Nanobody substitutions at the surface of an HMA domain-containing protein

The target was an HMA domain-containing protein from Campylobacterota, possibly a single domain of the full protein. Its site combined helical surface, adjoining loops and a strand available for backbone pairing.

Target sequence: MQKNVSKTNNGVKISFLGEVQKQNIVQMVQNCATGECECMSDTTKAKIREMRVEGADGNVELNLEGEVSVEEIREALSRSKVLKGE

Starting nanobody sequence: EVQLVESGGGVVQPGGSLRLSCAASGFTFSKYAMMWYRQAAGIERELIASITQKGRTHYVDSVKGRFTISRDNSENTMYLQMNSLRAEDTGLYYCAALVWRRGPYVTVLHYWGQGTLVTVSS

Computed backbone of the complex, before any changes:
């Protein structure tokens, strides 16, 4: 799986290409809402206004709106247990 | 629509106690983690406590042992019991949640209450 993190006008976009299922990315985002995953720091989480998942298996985009940097999002992705379980 | 309404703030002496409440509506409260943030003058809003949908709690070091977060899913209400209050605990306290929004895409939005003011003064 390839992950590309880029800055957008309103935040950060993460593109997941290759052997990725959309449901895994949806589960990662849902875990932020239920509190079952601690991949994002408290500071990063507080700055996010919206998380949106688009696309299909093999080509998934996660759009984060908020005052977040590419580097802090890359650190959060490196800590994600959902992505590590692949 | 999602609404979060804090209450219970006030003026208290150092060493005193307060209990904050956050009444939630517009979503299935029991499915979501809930959070307390505080904002002191000149400082960015900081997370101080959280509670997962299953009831697991987390606290920042500055409040551990003094503050207790809890939830009552039957009342759609989260609480923050604050004991042994100090002057540095003064600030605006917010409840918050990341809530799933229906739509053509999978979307989670961060919602905040209006805040309740806690003043600790001698």
């Amino acid at each position: 799986m390839q992950k590309n993190v880029s800055k957008t006008n309103n935040g950060v976009k993460i593109s997941f290409l290759g052997e990725v299922q959309k449901q895994n990315i949806v589960q990662m985002v849902q875990n932020c809402a239920t509190g079952e995953c601690e991949c994002m720091s408290d500071t990063t989480k507080a700055k996010i206004r919206e998380m949106r998942v688009e696309g299909a298996d093999g080509n998934v985009e996660l759009n984060l709106e908020g005052e977040v940097s590419v580097e802090e999002i890359r650190e959060a992705l490196s800590r994600s247990k959902v992505l590590k379980g692949e | 629509e999602v609404q979060l309404v804090e209450s219970g703030g006030g003026v208290v002496q150092p060493g005193g106690s307060l209990r904050l409440s956050c009444a939630a509506s517009g979503f299935t409260f029991s499915k979501y983690a809930m959070m307390w943030y505080r904002q002191a003058a000149g400082i960015e809003r900081e997370l101080i406590a959280s509670i997962t949908q299953k009831g697991r709690t987390h606290y920042v070091d500055s409040v551990k042992g003094r503050f207790t977060i809890s939830r009552d899913n039957s009342e759609n209400t989260m609480y923050l019991q604050m004991n042994s209050l100090r002057a540095e605990d003064t600030g605006l306290y917010y409840c918050a949640a990341l809530v799933w929004r229906r739509g053509p895409y999978v979307t989670v939005l961060h919602y905040w209450g209006q805040g309740t003011l806690v003043t600790v003064s001698s």

All structures and outcomes here came from prediction, and none was measured. Numbering is sequential along each chain rather than by an antibody scheme, and residues belong to the binder unless marked as the target's.

In the starting model, CDR3 ran alongside the target strand from Arg49 to Glu54 and reached the target helix bearing Val26, Val29 and Gln30. CDR1 and CDR2 met target Ala33 through Glu36. Each mutant was made from and compared with the working design, the best so far, which at first was the starting nanobody.

1. Y32D replaced a CDR1 tyrosine that rested against target Ala33. The mutant underperformed the working design by a wide margin in silico. It could not be placed reliably on the target, so its contacts were unknown. Exchanging an aromatic ring for a small charged group probably removed useful nonpolar packing.

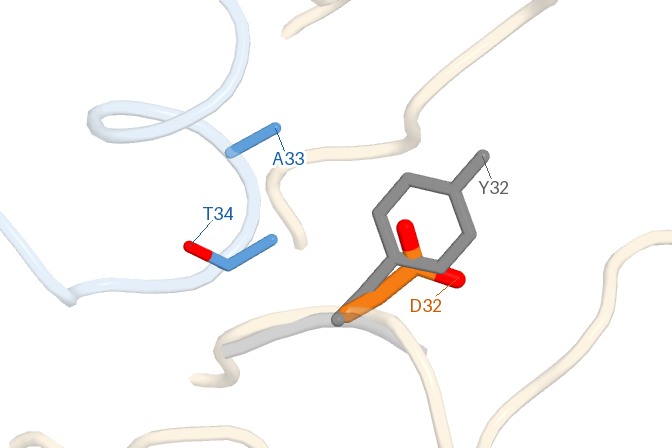
Y32D overlaid on the earlier pose near target Ala33 and Thr34, with the old side chain gray, the new one orange and target residues blue. In every panel, a dashed line is a polar contact in that particular model; the text counts only contacts that most of the models share.

2. Y105W and V108D altered CDR3, where Tyr105 lay against target Arg52 and Glu54. Val108 touched target Val29 and Met51 and paired with the latter's backbone. In silico, this mutant badly underperformed. No dependable binding arrangement emerged. Burying aspartate among nonpolar side chains was a likely cost, although the tryptophan could have contributed.

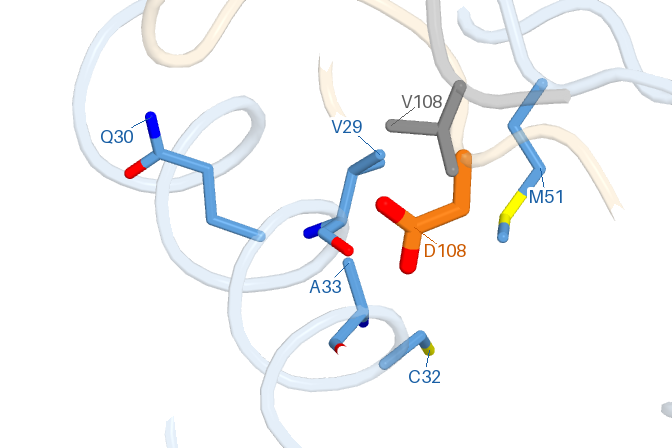
V108D superimposed on the earlier pose, near target Val29, Ala33 and Met51.

3. A33K and T52N changed binder Ala33, which bonded to the backbone of target Ala33 and touched target Thr34, and Thr52, which met target Gly35. The result was about level with the working design. Lys33 formed a salt bridge with target Glu38, and Asn52 hydrogen-bonded to the backbone of target Gly35. However, Lys33 also approached target Lys45, and repulsion may have offset these gains.

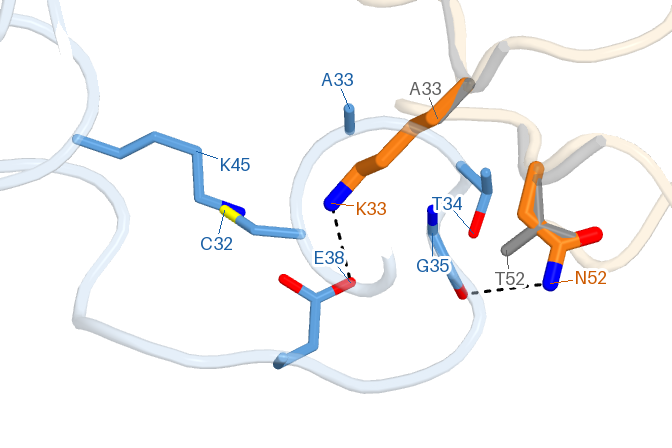
A33K and T52N with target Thr34, Gly35, Glu38 and Lys45.

4. Y105R and H110D removed the ring beside target Arg52 and Glu54, along with a histidine that touched target Ala46 and hydrogen-bonded to the target backbone at Lys45, Ile48 and Arg49. The pair underperformed severely in silico, leaving no trustworthy model of the complex. Aspartate cannot donate side-chain hydrogen bonds to backbone carbonyls, a plausible penalty, but neither substitution was tested alone.

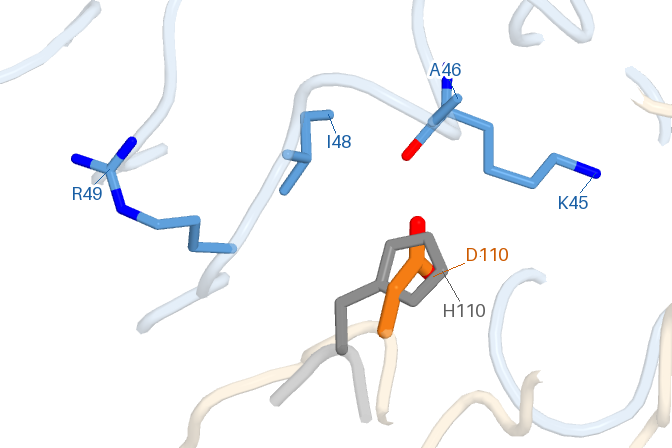
H110D laid onto the earlier pose, beside target Lys45, Ala46, Ile48 and Arg49.

5. K54R and H110Q replaced a CDR2 lysine salt-bridged to target Glu36 and the same backbone-binding histidine. Predicted performance hardly moved. Arg54 only grazed target Glu36, while Gln110 kept its packing and backbone pairing with target Arg49 but lost the histidine's other contacts. Those contacts and the salt bridge appeared dispensable in this setting.

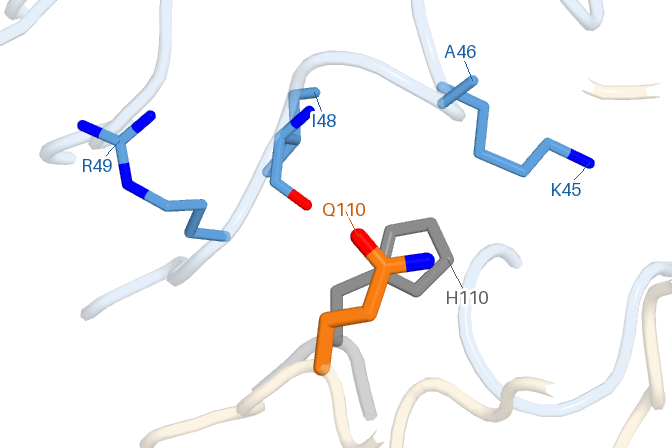
H110Q with target Lys45, Ala46, Ile48 and Arg49.

6. L98V and H110W changed a leucine nestled among target Cys32, Ala33, Lys45 and Met51, and the histidine beside target Ala46 and Arg49. This combination underperformed in silico, and its placement was too uncertain to assign contacts. Valine may have underfilled the leucine's space, or tryptophan may have crowded the target backbone.

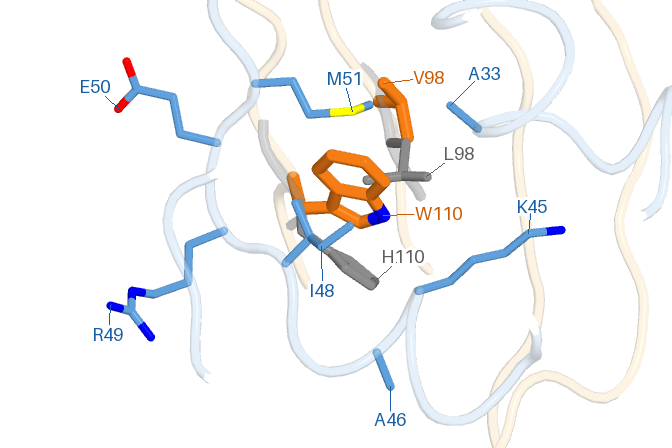
H110W and L98V near target Ala33, Lys45, Arg49 and Met51.

7. Q53Y and K54L replaced neighbors that engaged target Glu36, through a hydrogen bond and a salt bridge respectively. The mutant roughly matched the working design. Tyr53 preserved both the bond to target Glu36 and backbone pairing with target Thr34, whereas Leu54 made little contact. Again, the salt bridge seemed to matter little.

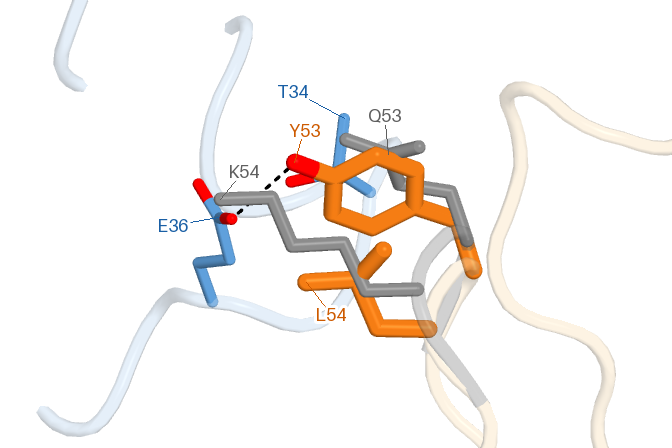
Q53Y and K54L beside target Thr34 and Glu36.

8. W100L shrank a CDR3 residue that leaned on target Val26 and Gln30. The mutant outperformed in silico and became the working design. Leu100 retained contact only with target Gln30, and Val106 lost its packing against target Val53. The contacts did not explain the gain, though a smaller side chain may have fitted more easily beside the helix.

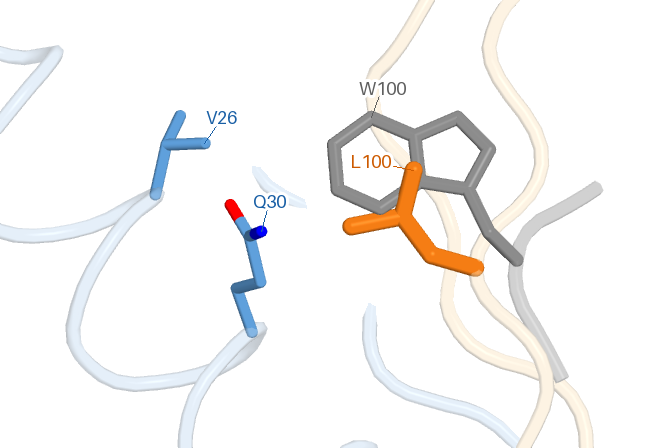
W100L with target Val26 and Gln30.

9. K54N and V108I changed Lys54, now only brushing target Glu36, and Val108, which touched target Val29 and paired with target Met51. Together they underperformed the working design in silico. Asn54 stayed peripheral, while Ile108 added packing against target Ala33 and Met51. Elsewhere, Arg56 lost a salt bridge to target Glu38 and Leu100 lost contact with target Gln30, which may have outweighed the added packing.

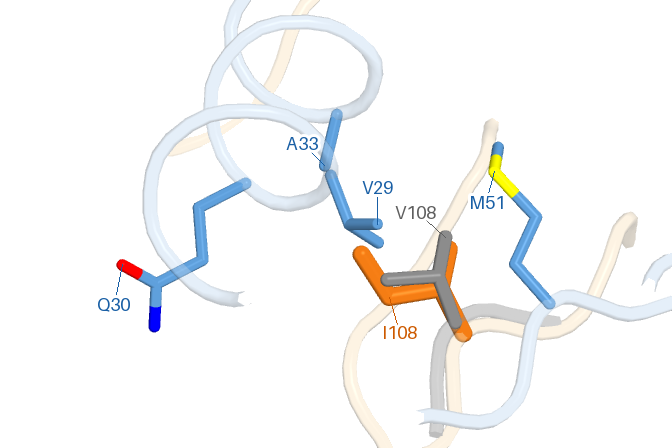
V108I among target Val29, Gln30, Ala33 and Met51.

10. H110K replaced the histidine that lay against target Ala46 and Arg49 and bonded to the target backbone at Ile48 and Arg49. The computed outcome was essentially unchanged. Lys110 kept the pairing with target Arg49 and hydrogen-bonded to the backbone of target Ala46 and Ile48, suggesting that another donor could serve here.

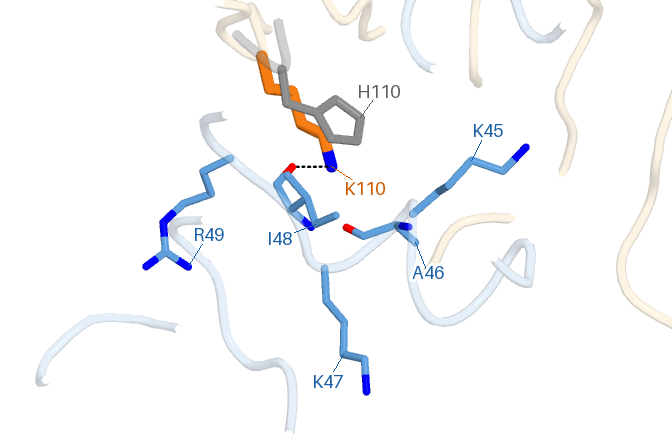
H110K beside the target segment from Lys45 to Arg49.

11. R102Y and V106L changed an arginine that skimmed target Val26 and Gln30, and a valine that touched target Val26 and paired with target Val53. In silico the mutant underperformed. Tyr102 found no lasting contact, Leu106 added packing against target Val53, and the Arg56 salt bridge to target Glu38 disappeared. These contacts did not show which substitution was responsible.

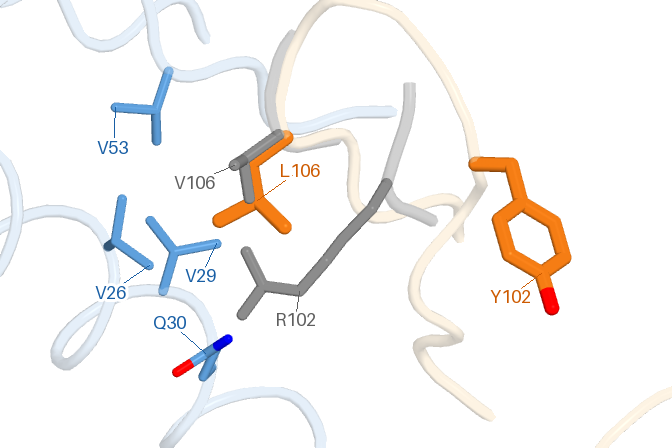
V106L and R102Y with target Val26, Val29, Gln30 and Val53.

12. K31Y replaced a CDR1 lysine that scarcely reached target Thr34. It made no appreciable difference in silico. Tyr31 was just as marginal, so the ring probably had little surface to pack against.

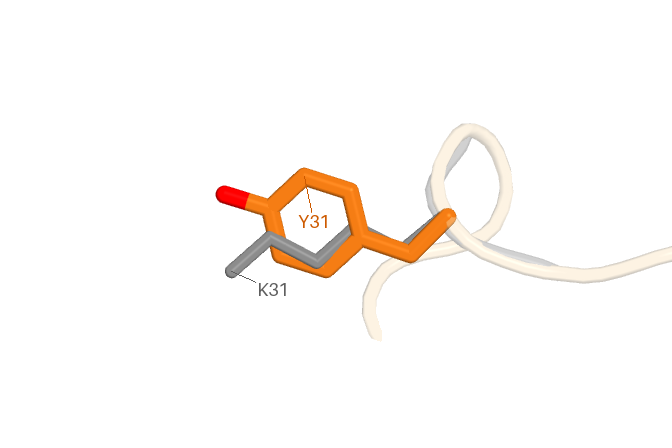
K31Y, with no target residue close enough to be drawn.

13. V108I and L109V altered the valine facing target Val29 and the leucine lying against target Glu50. This mutant performed on a par with the working design. Ile108 additionally reached target Ala33, and Val109 stayed against target Glu50, but Leu100 again lost target Gln30. Isoleucine thus seemed tolerable, although its extra packing brought no net benefit in either pairing.

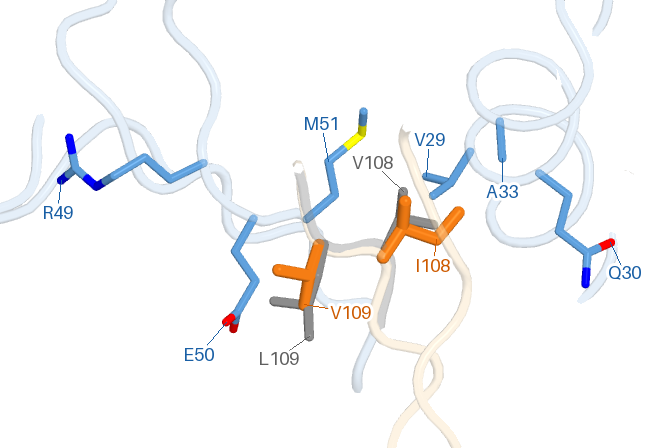
V108I and L109V near target Val29, Ala33, Glu50 and Met51.

14. A33V enlarged the binder alanine that paired with target Ala33 and touched target Thr34. The substitution underperformed in silico, even though Val33 kept those contacts and added target Gly35. Because lysine had been tolerated here alongside T52N, branching close to the backbone was a likelier problem than size alone.

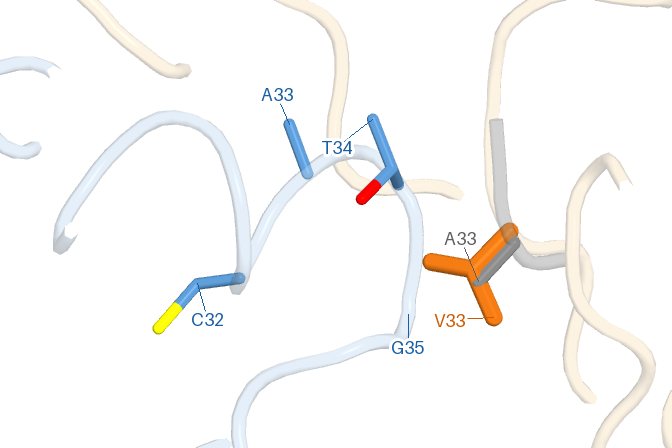
A33V with target Cys32, Ala33, Thr34 and Gly35.

15. L100T and V106Y changed the leucine against target Gln30 and the valine against target Val26. The pair outperformed the working design in silico, and both were carried forward. Thr100 had no persistent contact, while Tyr106 spread across target Val26, Val29 and Val53 and kept the backbone pairing. Fuller coverage of this nonpolar patch, a smaller residue at position 100, or both may have helped.

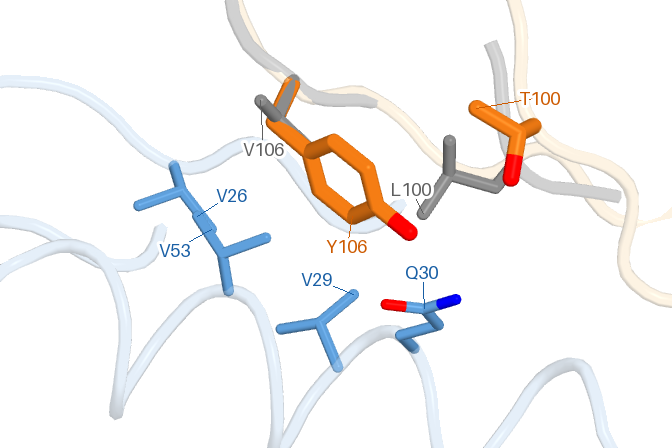
V106Y and L100T with target Val26, Val29, Gln30 and Val53.

16. Y106V and L109T reverted the tyrosine covering target Val26, Val29 and Val53, and replaced the leucine against target Glu50. In silico this mutant outperformed, making it the working design. Val106 covered less surface, but Thr109 hydrogen-bonded to target Glu50 and Thr100 now bonded to target Gln30. Matching polar target side chains with hydroxyl groups probably helped, though the substitutions were not separated.

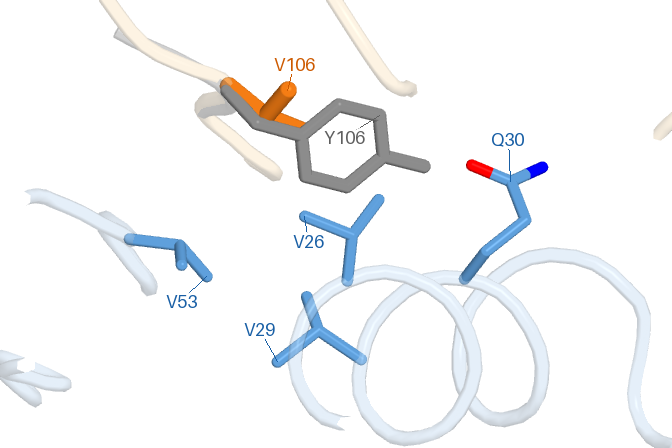
Y106V beside target Val26, Val29, Gln30 and Val53.

17. L98Y and H110R replaced the leucine touching target Cys32, Ala33 and Lys45, and the histidine bonded to the nearby target backbone. The mutant underperformed in silico. Tyr98 took over the bonds to target Lys45 and Ile48 but lost target Cys32, and Arg110 bonded to the backbone of target Ala46. Val108 no longer packed against target Met51, suggesting that the larger residues disturbed the fit.

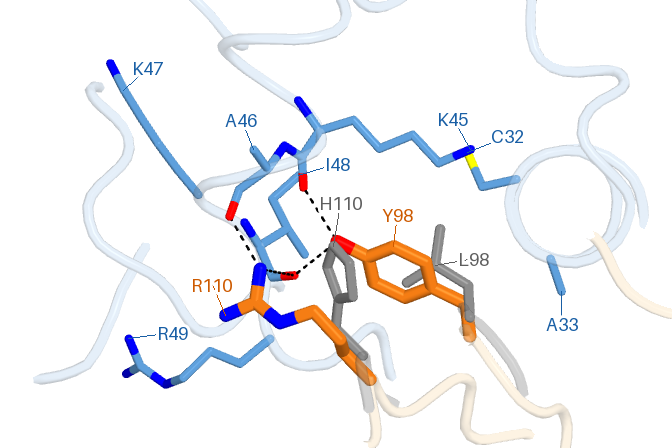
H110R and L98Y near target Cys32, Ala33, Lys45, Ala46 and Ile48.

18. T100D and T109Q exchanged the threonines hydrogen-bonded to target Gln30 and Glu50. This pair greatly underperformed in silico. Asp100 still bonded to target Gln30 but no longer packed against it, and Gln109 merely brushed target Arg49 and Glu50. Val108 also lost packing with target Met51, and His110 its bond to target Lys45. A loosened strand contact and the cost of desolvating aspartate were both plausible causes.

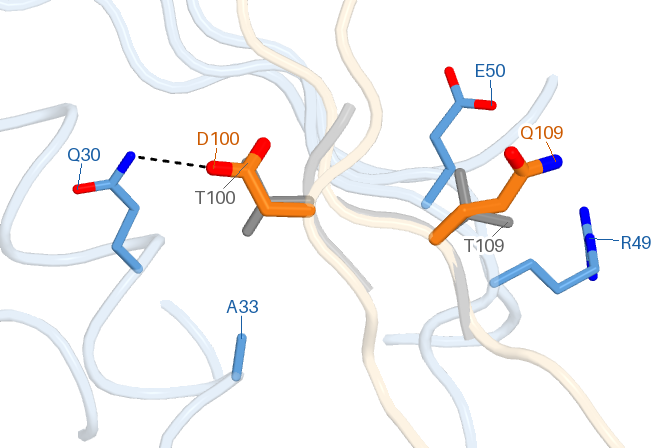
T109Q and T100D with target Gln30, Ala33, Arg49 and Glu50.

19. K31D and H110Q changed the lysine at the fringe of target Thr34 and the histidine bonded to target Lys45, Ile48 and Arg49. In silico, the mutant underperformed by a large margin. Asp31 remained peripheral, Gln110 held only target Arg49, and Thr100 lost its bond to target Gln30. H110Q had been tolerated in mutant 5, so the new negative charge, or a greater reliance on histidine in this background, may have mattered.

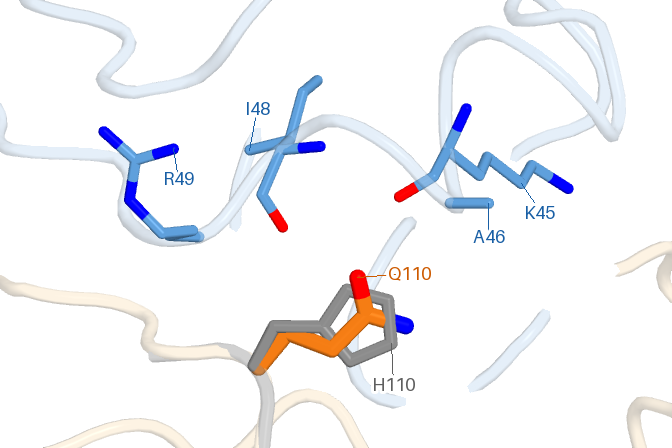
H110Q near target Lys45, Ala46, Ile48 and Arg49.

The best design overall was mutant 16, which differed from the start by W100T and L109T and far outperformed it in silico, with a confidently predicted interface.

Final sequence: EVQLVESGGGVVQPGGSLRLSCAASGFTFSKYAMMWYRQAAGIERELIASITQKGRTHYVDSVKGRFTISRDNSENTMYLQMNSLRAEDTGLYYCAALVTRRGPYVTVTHYWGQGTLVTVSS

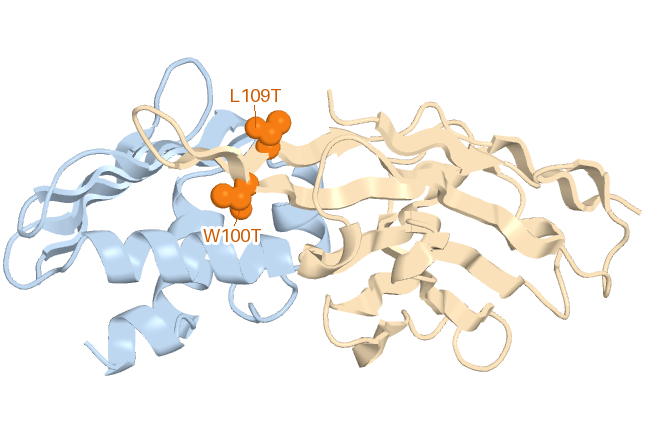
The final complex, with the target pale blue, the binder pale orange and side chains that differ from the start as orange spheres.

The predictions favored a binder whose CDR3 paired with the target strand, joining the backbones of Val106, Val108 and His110 to target Val53, Met51 and Arg49. Nonpolar side chains suited the adjacent hydrophobic surface: leucine at 98, valine at 108, and valine or tyrosine at 106. Small polar threonines were favored at 100 and 109, facing target Gln30 and Glu50, and position 110 accepted histidine or lysine as a donor to the target backbone. Outside CDR3, the models favored keeping Tyr32 and the small binder Ala33. Gln53 paired with target Thr34, while framework Tyr37 and Leu47 rested on target Ala46 and Asp42.

The predictions argued against tryptophan at 100 and valine at binder position 33. Every mutant that introduced aspartate, at 31, 32, 100, 108 or 110, fared much worse, although only Y32D isolated the effect. Extra contacts alone did not reliably improve predicted binding, which seemed to depend more on side chains whose size and polarity suited their neighbors on the target.